User: A proline sits amid hydrophobic side chains at this site on a gamma-butyrobetaine hydroxylase-like N-terminal domain-containing protein from Burkholderiaceae. The binder is a nanobody, numbered sequentially.

Target: MTAPTELVLDHAARALTLRWADGGTQRIDYARLRRACPCAACRALRRRGMVVVAPADLTLAGVEPVGYGICVAFGDGHARGIYPWAYLAELRDDGENAPIDASCADV

Starting binder: QVQLQESGGGLVQPGGSLRLSCAASGFTFDDYAMSWVRQAPGEGREWVSVIDEALPRPYYVDSVKGRFTIARDNVKNTLYLLMDSLKSDDTAVYYCAKSTFDDDDTLRFYWGQGTQVTVSS

Modelled complex:
Amino acid sequence: MTAPTELVLDHAARALTLRWADGGTQRIDYARLRRACPCAACRALRRRGMVVVAPADLTLAGVEPVGYGICVAFGDGHARGIYPWAYLAELRDDGENAPIDASCADV
Amino acid sequence: QVQLQESGGGLVQPGGSLRLSCAASGFTFDDYAMSWVRQAPGEGREWVSVIDEALPRPYYVDSVKGRFTIARDNVKNTLYLLMDSLKSDDTAVYYCAKSTFDDDDTLRFYWGQGTQVTVSS
């Protein structure tokens, strides 16, 4: 599980930008991040075929780096997601709702 | 300014135990996630364990669950890794790490020099 070589929060654009060791770059809108939240509740909704709704103007209330990933609190009050580096790397696909086979790191 | 100094590594037989320590200075220790990260020869760095108030319990990589225990002493500004039931696969340099977002919203990692753990078979 390899950390990105660069991660920058662009709050004005409501997105984060990552650069990986292989030179690959990635940009994830906060709304996409919210729809892809890997917490148990959000995973359960997706398994039931339900859509996690995230407005395009969603903000982050806070972000804490936890070594192997980031813990994200969203402006909608949802603060349950921990995003491991490998999971963030899997979100490289363009603007789709949720990754096909997402998993959470244990906490 | 940020200083992390690991100690307690050494040579140990399989099944043995070690306690790693990391003395931290130059920052408010209890405000940050603290990690143990290891690197075996020819491999990338692997997050072994993380302790932080944002986590409901410490994180452990699957290969060490039940064998390793992370602890922090916020009075002494010291991070620990208690390693039991050591295996040859645990042979690596172990680093103490601090991660934070700085003023320009960029993620930064701070590392110590590392301490060698060798499990001879």

Model: All structures and binding effects here are computed rather than measured. Each trial is compared with the current lead, initially the starting binder. Substituted residues are the binder's, and the partners they touch are the target's.

User: Does affinity rise or fall with valine 50 to methionine plus phenylalanine 101 to tyrosine? Val50 rests against Val66 and Tyr68, Phe101 against Leu7, Leu9, Val63, Pro65 and Ile70.

Model: Predicted affinity falls sharply, with no reliable binding pose. A longer side chain may crowd position 50, or a hydroxyl may suit Phe101's nonpolar surroundings poorly.

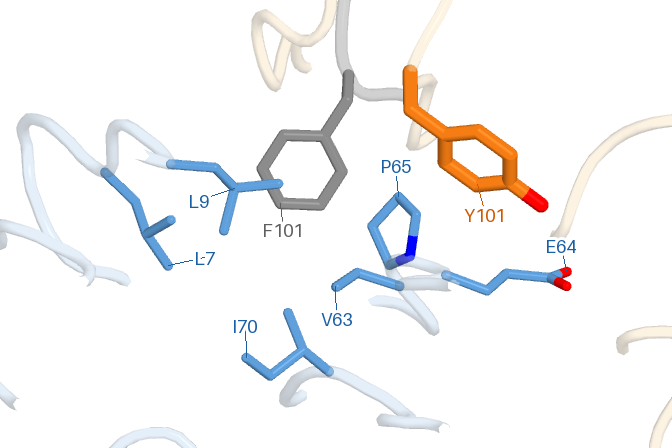
Phenylalanine 101 (gray) to tyrosine (orange), overlaid on the lead's pose, with target Leu7, Leu9 and Val63 in blue. The close-ups each come from a single predicted structure, whose polar contacts are dashed; the text goes by what most predictions agree on, which may be fewer bonds.

User: True or false: leucine 55 to histidine with threonine 100 to tyrosine boosts affinity. Leu55 contacts Val66, while Thr100 grazes Pro65.

Model: False; modelled affinity drops. His55 only brushes Val66 and Ile82, and Tyr100 still just grazes Pro65, suggesting lost hydrophobic packing.

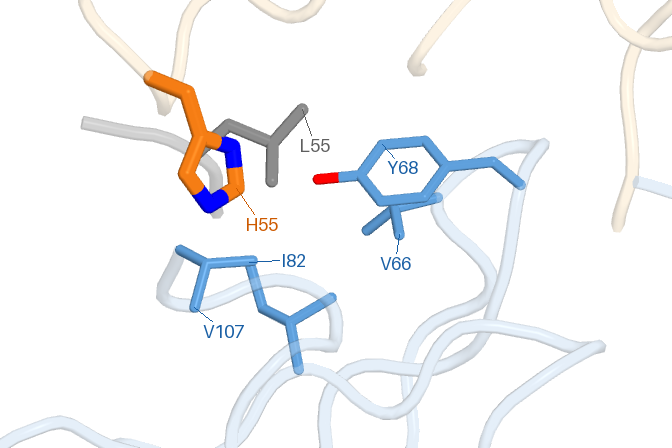
Leucine 55 to histidine, with target Val66 and Ile82.

User: Does aspartate 52 to methionine with tyrosine 59 to methionine improve binding? In CDR2, Asp52 lies near the like-charged Glu64, and Tyr59 meets Tyr68.

Model: No, predicted binding worsens, and the pose is uncertain. Losing the aromatic contact may outweigh any relief from repulsion.

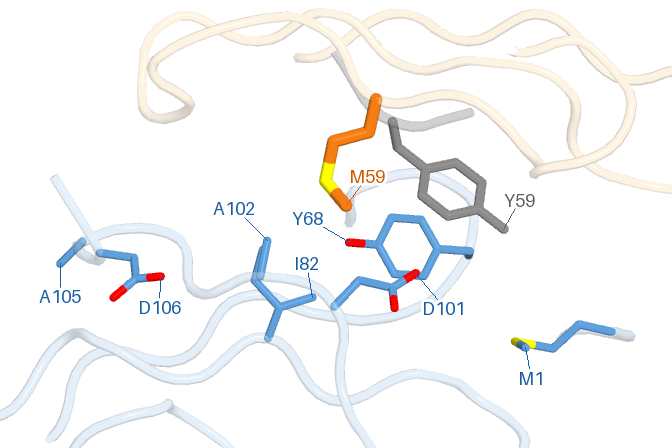
Tyrosine 59 to methionine, with target Tyr68 and Ile82.

User: Evaluate alanine 33 to isoleucine with phenylalanine 109 to glutamate. Ala33 in CDR1 touches Val66; Phe109 in CDR3 touches Ala3 and Trp85.

Model: Computed affinity decreases, without dependable contacts. A carboxylate is probably a poor replacement for a ring against tryptophan.

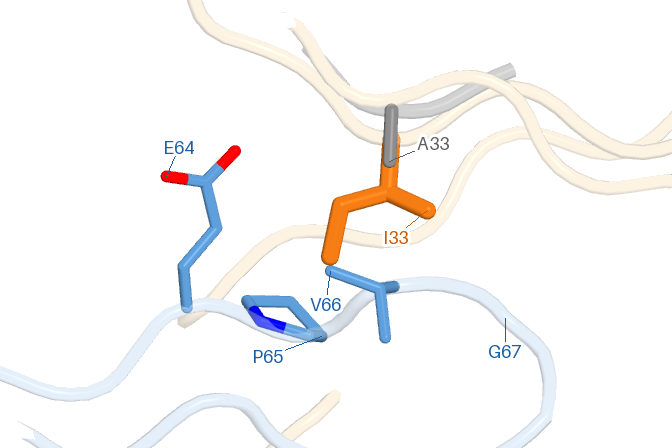
Alanine 33 to isoleucine, overlaid near target Pro65 and Val66.

User: Is affinity gained or lost when aspartate 105 to glycine accompanies phenylalanine 109 to glutamate? Asp105 lies against Leu9, their backbones hydrogen-bonded.

Model: A large loss is predicted, with no settled pose. Glycine could loosen the backbone pairing, compounding the missing ring.

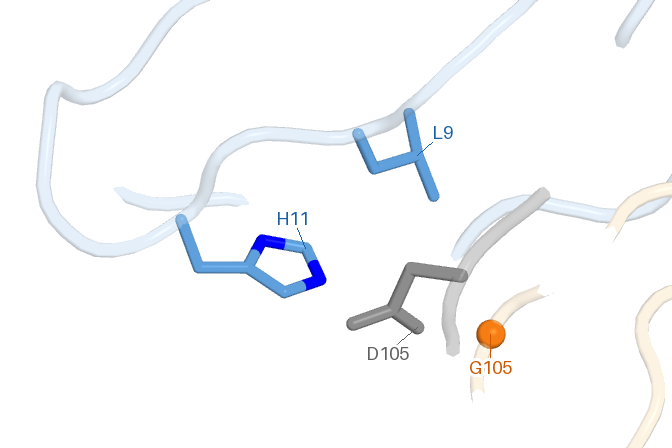
Aspartate 105 to glycine, overlaid near target Leu9 and His11.

User: True or false: alanine 33 to valine, beside Val66, raises affinity when paired with phenylalanine 109 to glutamate.

Model: False; expected affinity plunges, and placement is unreliable. Glu109 recurs in these losses, making it the suspect, though it is never tested alone.

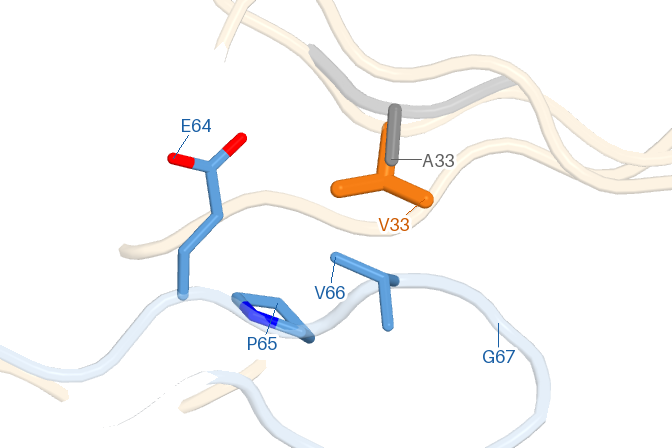
Alanine 33 to valine, overlaid near target Pro65 and Val66.

User: Does valine 50 to lysine with arginine 57 to tyrosine help? Val50 contacts Val66 and Tyr68; Arg57 has no steady partner.

Model: No, modelled binding is far worse, with the geometry unresolved. Burying lysine's charge against those residues is probably costly.

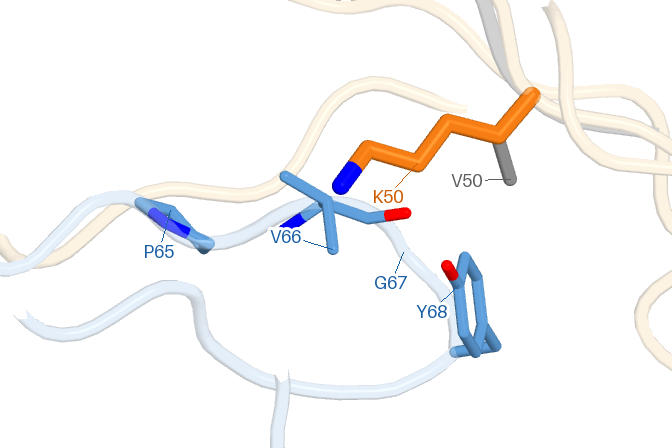
Valine 50 to lysine, overlaid near target Val66 and Tyr68.

User: Assess valine 50 to methionine with phenylalanine 109 to histidine, at the Tyr68 and Trp85 contacts respectively.

Model: Predicted affinity decreases greatly, and no trustworthy pose emerges. Methionine may be too long, histidine too polar, or both.

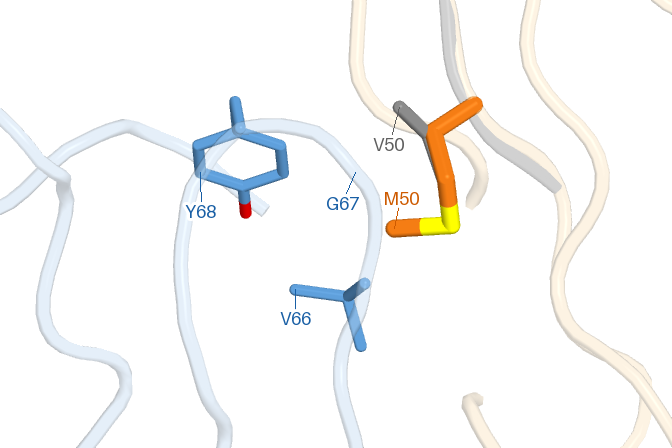
Valine 50 to methionine, overlaid near target Val66, Gly67 and Tyr68.

User: Does alanine 33 to arginine with proline 58 to alanine gain or lose affinity? Ala33 touches Val66; Pro58 makes no lasting contact.

Model: Neither; computed affinity is about level, so the lead stays. Arg33 keeps Val66, forms a salt bridge with Glu64 and hydrogen-bonds to Pro65's backbone, while Ala58 has no partner. These contacts don't explain the lack of gain.

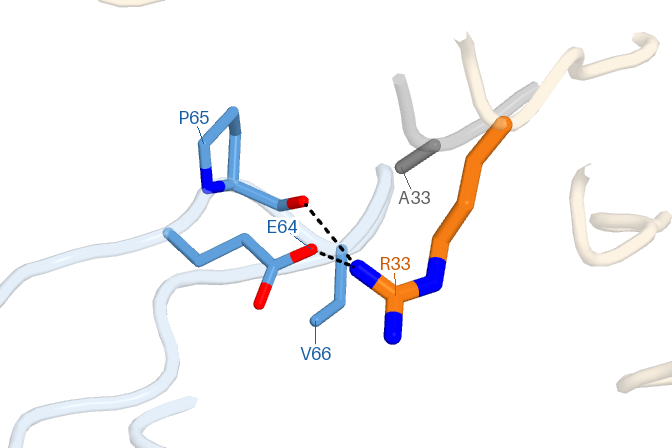
Alanine 33 to arginine, with target Glu64, Pro65 and Val66.

User: True or false: aspartate 52 to proline, near Glu64, plus aspartate 105 to alanine, against Leu9, strengthens binding.

Model: False; predicted binding weakens, leaving contacts uncertain. Proline might distort CDR2, or Asp105's side chain might help shape CDR3.

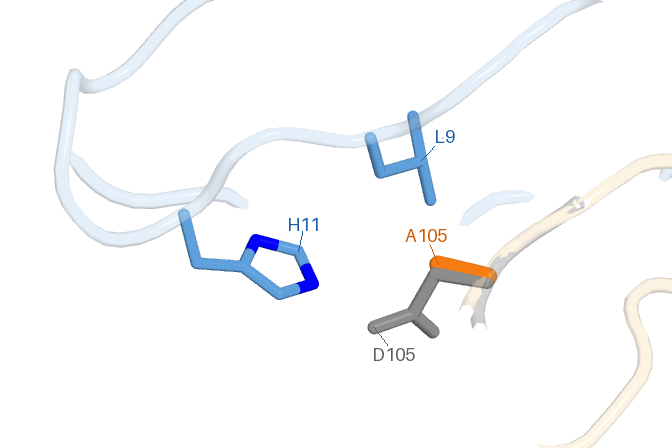
Aspartate 105 to alanine, with target Leu9 and His11.

User: Does serine 35 to arginine with serine 99 to glycine improve binding? Ser35 skims Gly67, and Ser99 rests on Pro65.

Model: No, it is expected to worsen, with no clear pose. Arginine may lack room, and glycine may make CDR3 too flexible.

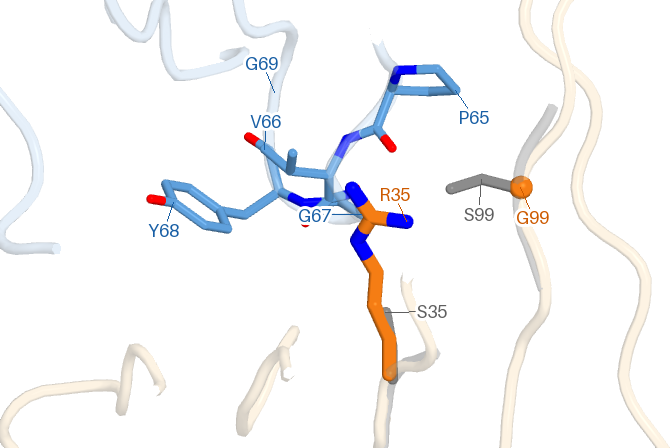
Serine 35 to arginine and serine 99 to glycine, overlaid near target Pro65 and Gly67.

User: Evaluate alanine 33 to methionine, at the Val66 contact, with arginine 57 to phenylalanine, where steady contact is absent.

Model: Modelled affinity decreases, and the uncertain pose offers no explanation. Size alone seems insufficient, since arginine fits at position 33.

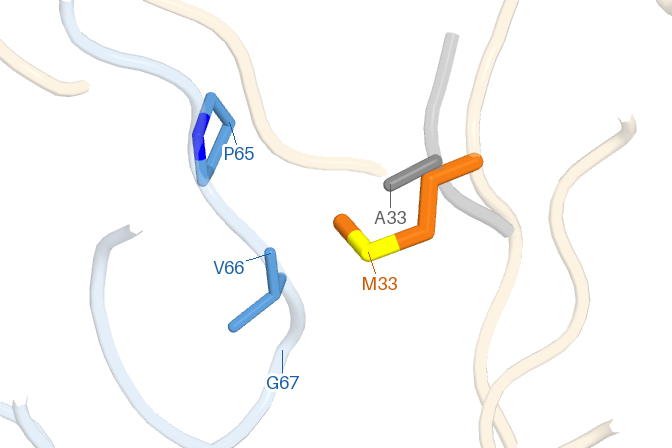
Alanine 33 to methionine, with target Pro65 and Val66.

User: Which way does affinity move with phenylalanine 101 to tyrosine and leucine 107 to valine? Phe101 occupies the hydrophobic patch; Leu107 touches Leu7, Pro65 and Trp85 and pairs backbones with Leu7.

Model: Steeply down, in the prediction, without a reliable pose. Valine's shorter reach may add to the cost of burying a hydroxyl.

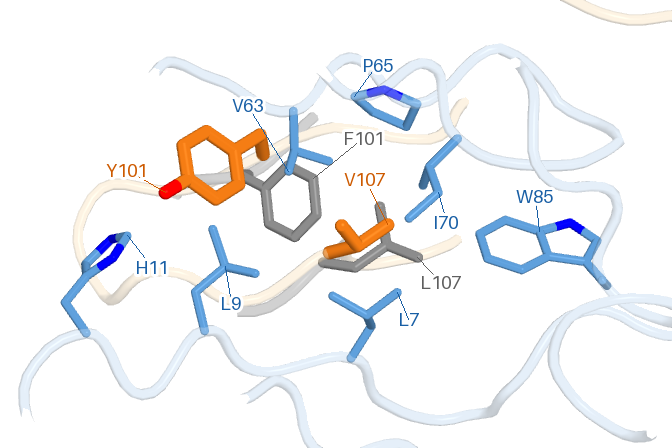
Phenylalanine 101 to tyrosine and leucine 107 to valine, with target Leu7, Pro65 and Trp85.

User: True or false: at those same contacts, phenylalanine 101 to tyrosine with leucine 107 to isoleucine boosts affinity.

Model: False; computed affinity is again far lower and the pose unresolved. Keeping leucine's size brings no rescue, which points toward Tyr101, although branching near the backbone at 107 could also hurt.

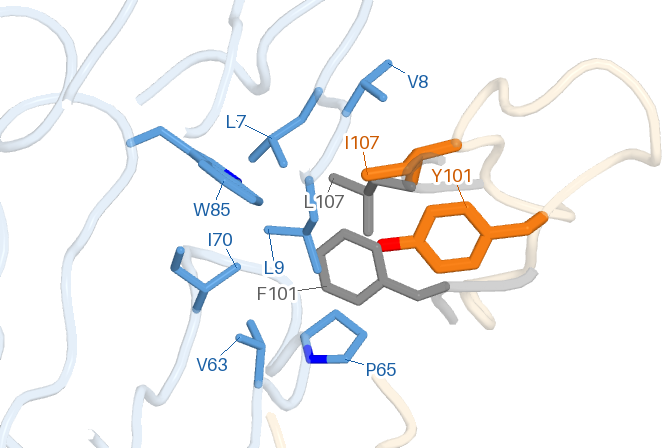
Phenylalanine 101 to tyrosine and leucine 107 to isoleucine, overlaid near target Leu7, Leu9 and Trp85.

User: Does threonine 100 to leucine with aspartate 104 to serine improve binding? The originals only brush Pro65 and Val8, respectively.

Model: Yes, predicted binding improves, and both substitutions enter the current lead. The same faint contacts persist, so they don't explain it. Shedding negative charge might suit a site containing the target's Glu6 and Glu64.

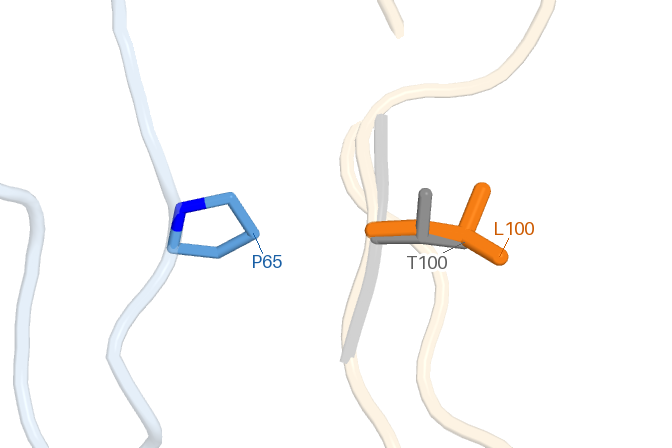
Threonine 100 to leucine, with target Pro65.

User: Assess aspartate 52 to serine with glutamate 53 to arginine. Asp52 sits near Glu64; Glu53 has no regular partner.

Model: Modelled affinity increases, and both are carried forward. Ser52 grazes Val66, while Arg53 makes no steady contact. The binder's Ala54 now meets Glu64 and Cys71, and its Leu55 loses a contact with Tyr68. Reduced repulsion from Glu64 is a plausible cause.

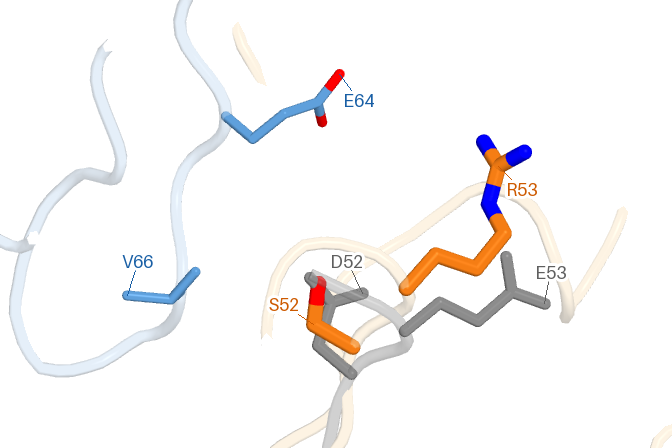
Aspartate 52 to serine and glutamate 53 to arginine, with target Glu64 and Val66.

User: Does alanine 33 to valine with phenylalanine 101 to leucine gain or lose affinity? Ala33 touches Val66; Phe101 touches Leu7, Leu9, Val63, Pro65 and Ile70.

Model: It gains predicted affinity and becomes the current lead. Val33 spans Pro65 and Val66, while Leu101 keeps Leu9 and Val63. The binder's Ser52 hydrogen-bonds to Pro65's backbone, its Thr106 reaches Glu6, and its Val50 shifts from Val66 to Gly67. Its Ala54 leaves Cys71 and its Ser99 leaves Pro65. The pair may let the binder settle differently, but neither substitution can be credited alone.

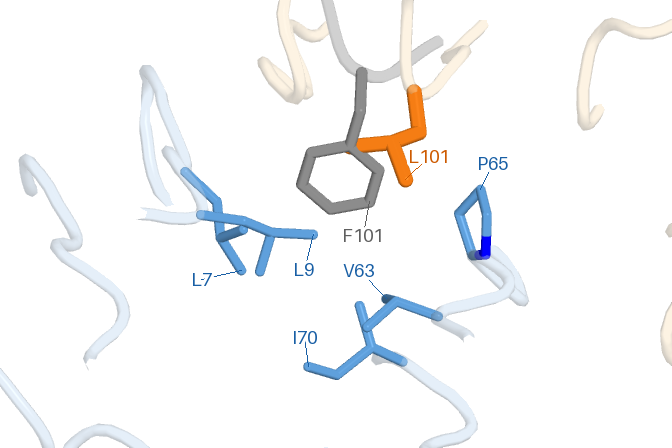
Phenylalanine 101 to leucine, with target Leu9, Val63 and Pro65.

User: Which design is best overall?

Model: That lead, carrying Val33, Ser52, Arg53, Leu100, Leu101 and Ser104. It is predicted to bind far better than the start, with moderate confidence in its interface.

Final binder: QVQLQESGGGLVQPGGSLRLSCAASGFTFDDYVMSWVRQAPGEGREWVSVISRALPRPYYVDSVKGRFTIARDNVKNTLYLLMDSLKSDDTAVYYCAKSLLDDSDTLRFYWGQGTQVTVSS

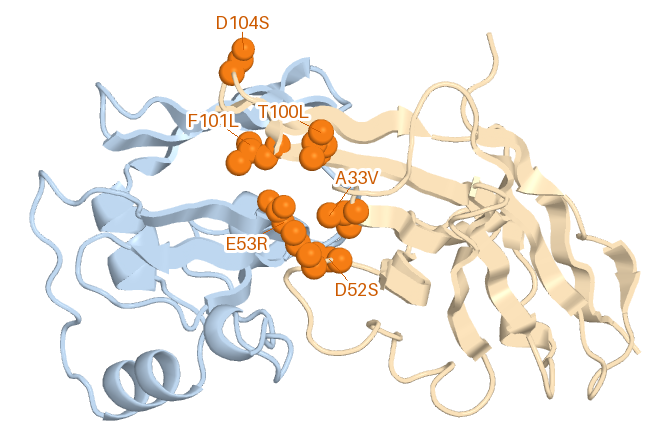
The final complex, with target pale blue, binder pale orange and substituted side chains as orange spheres.

User: What does this target want from a binder?

Model: The predictions favor a CDR3 whose Asp105 and Leu107 pair backbones with target Leu9 and Leu7. Nonpolar binder side chains surround that pairing: Leu101 against Leu9 and Val63, and Leu107 and Phe109 against Trp85. The target's stretch from Pro65 to Tyr68 suits compact valines at binder positions 33 and 50, alongside Leu55 and the aromatic Trp47 and Tyr59.

They also favor a less acidic binder, with small, neutral Ser52. In the final model, its Arg53 and Arg108 form salt bridges with target Glu64 and Glu6.

The evidence comes from paired substitutions, but it argues most strongly against tyrosine at 101, glutamate or histidine at 109, and methionine or lysine at 50, and for caution in changing 105 or 107.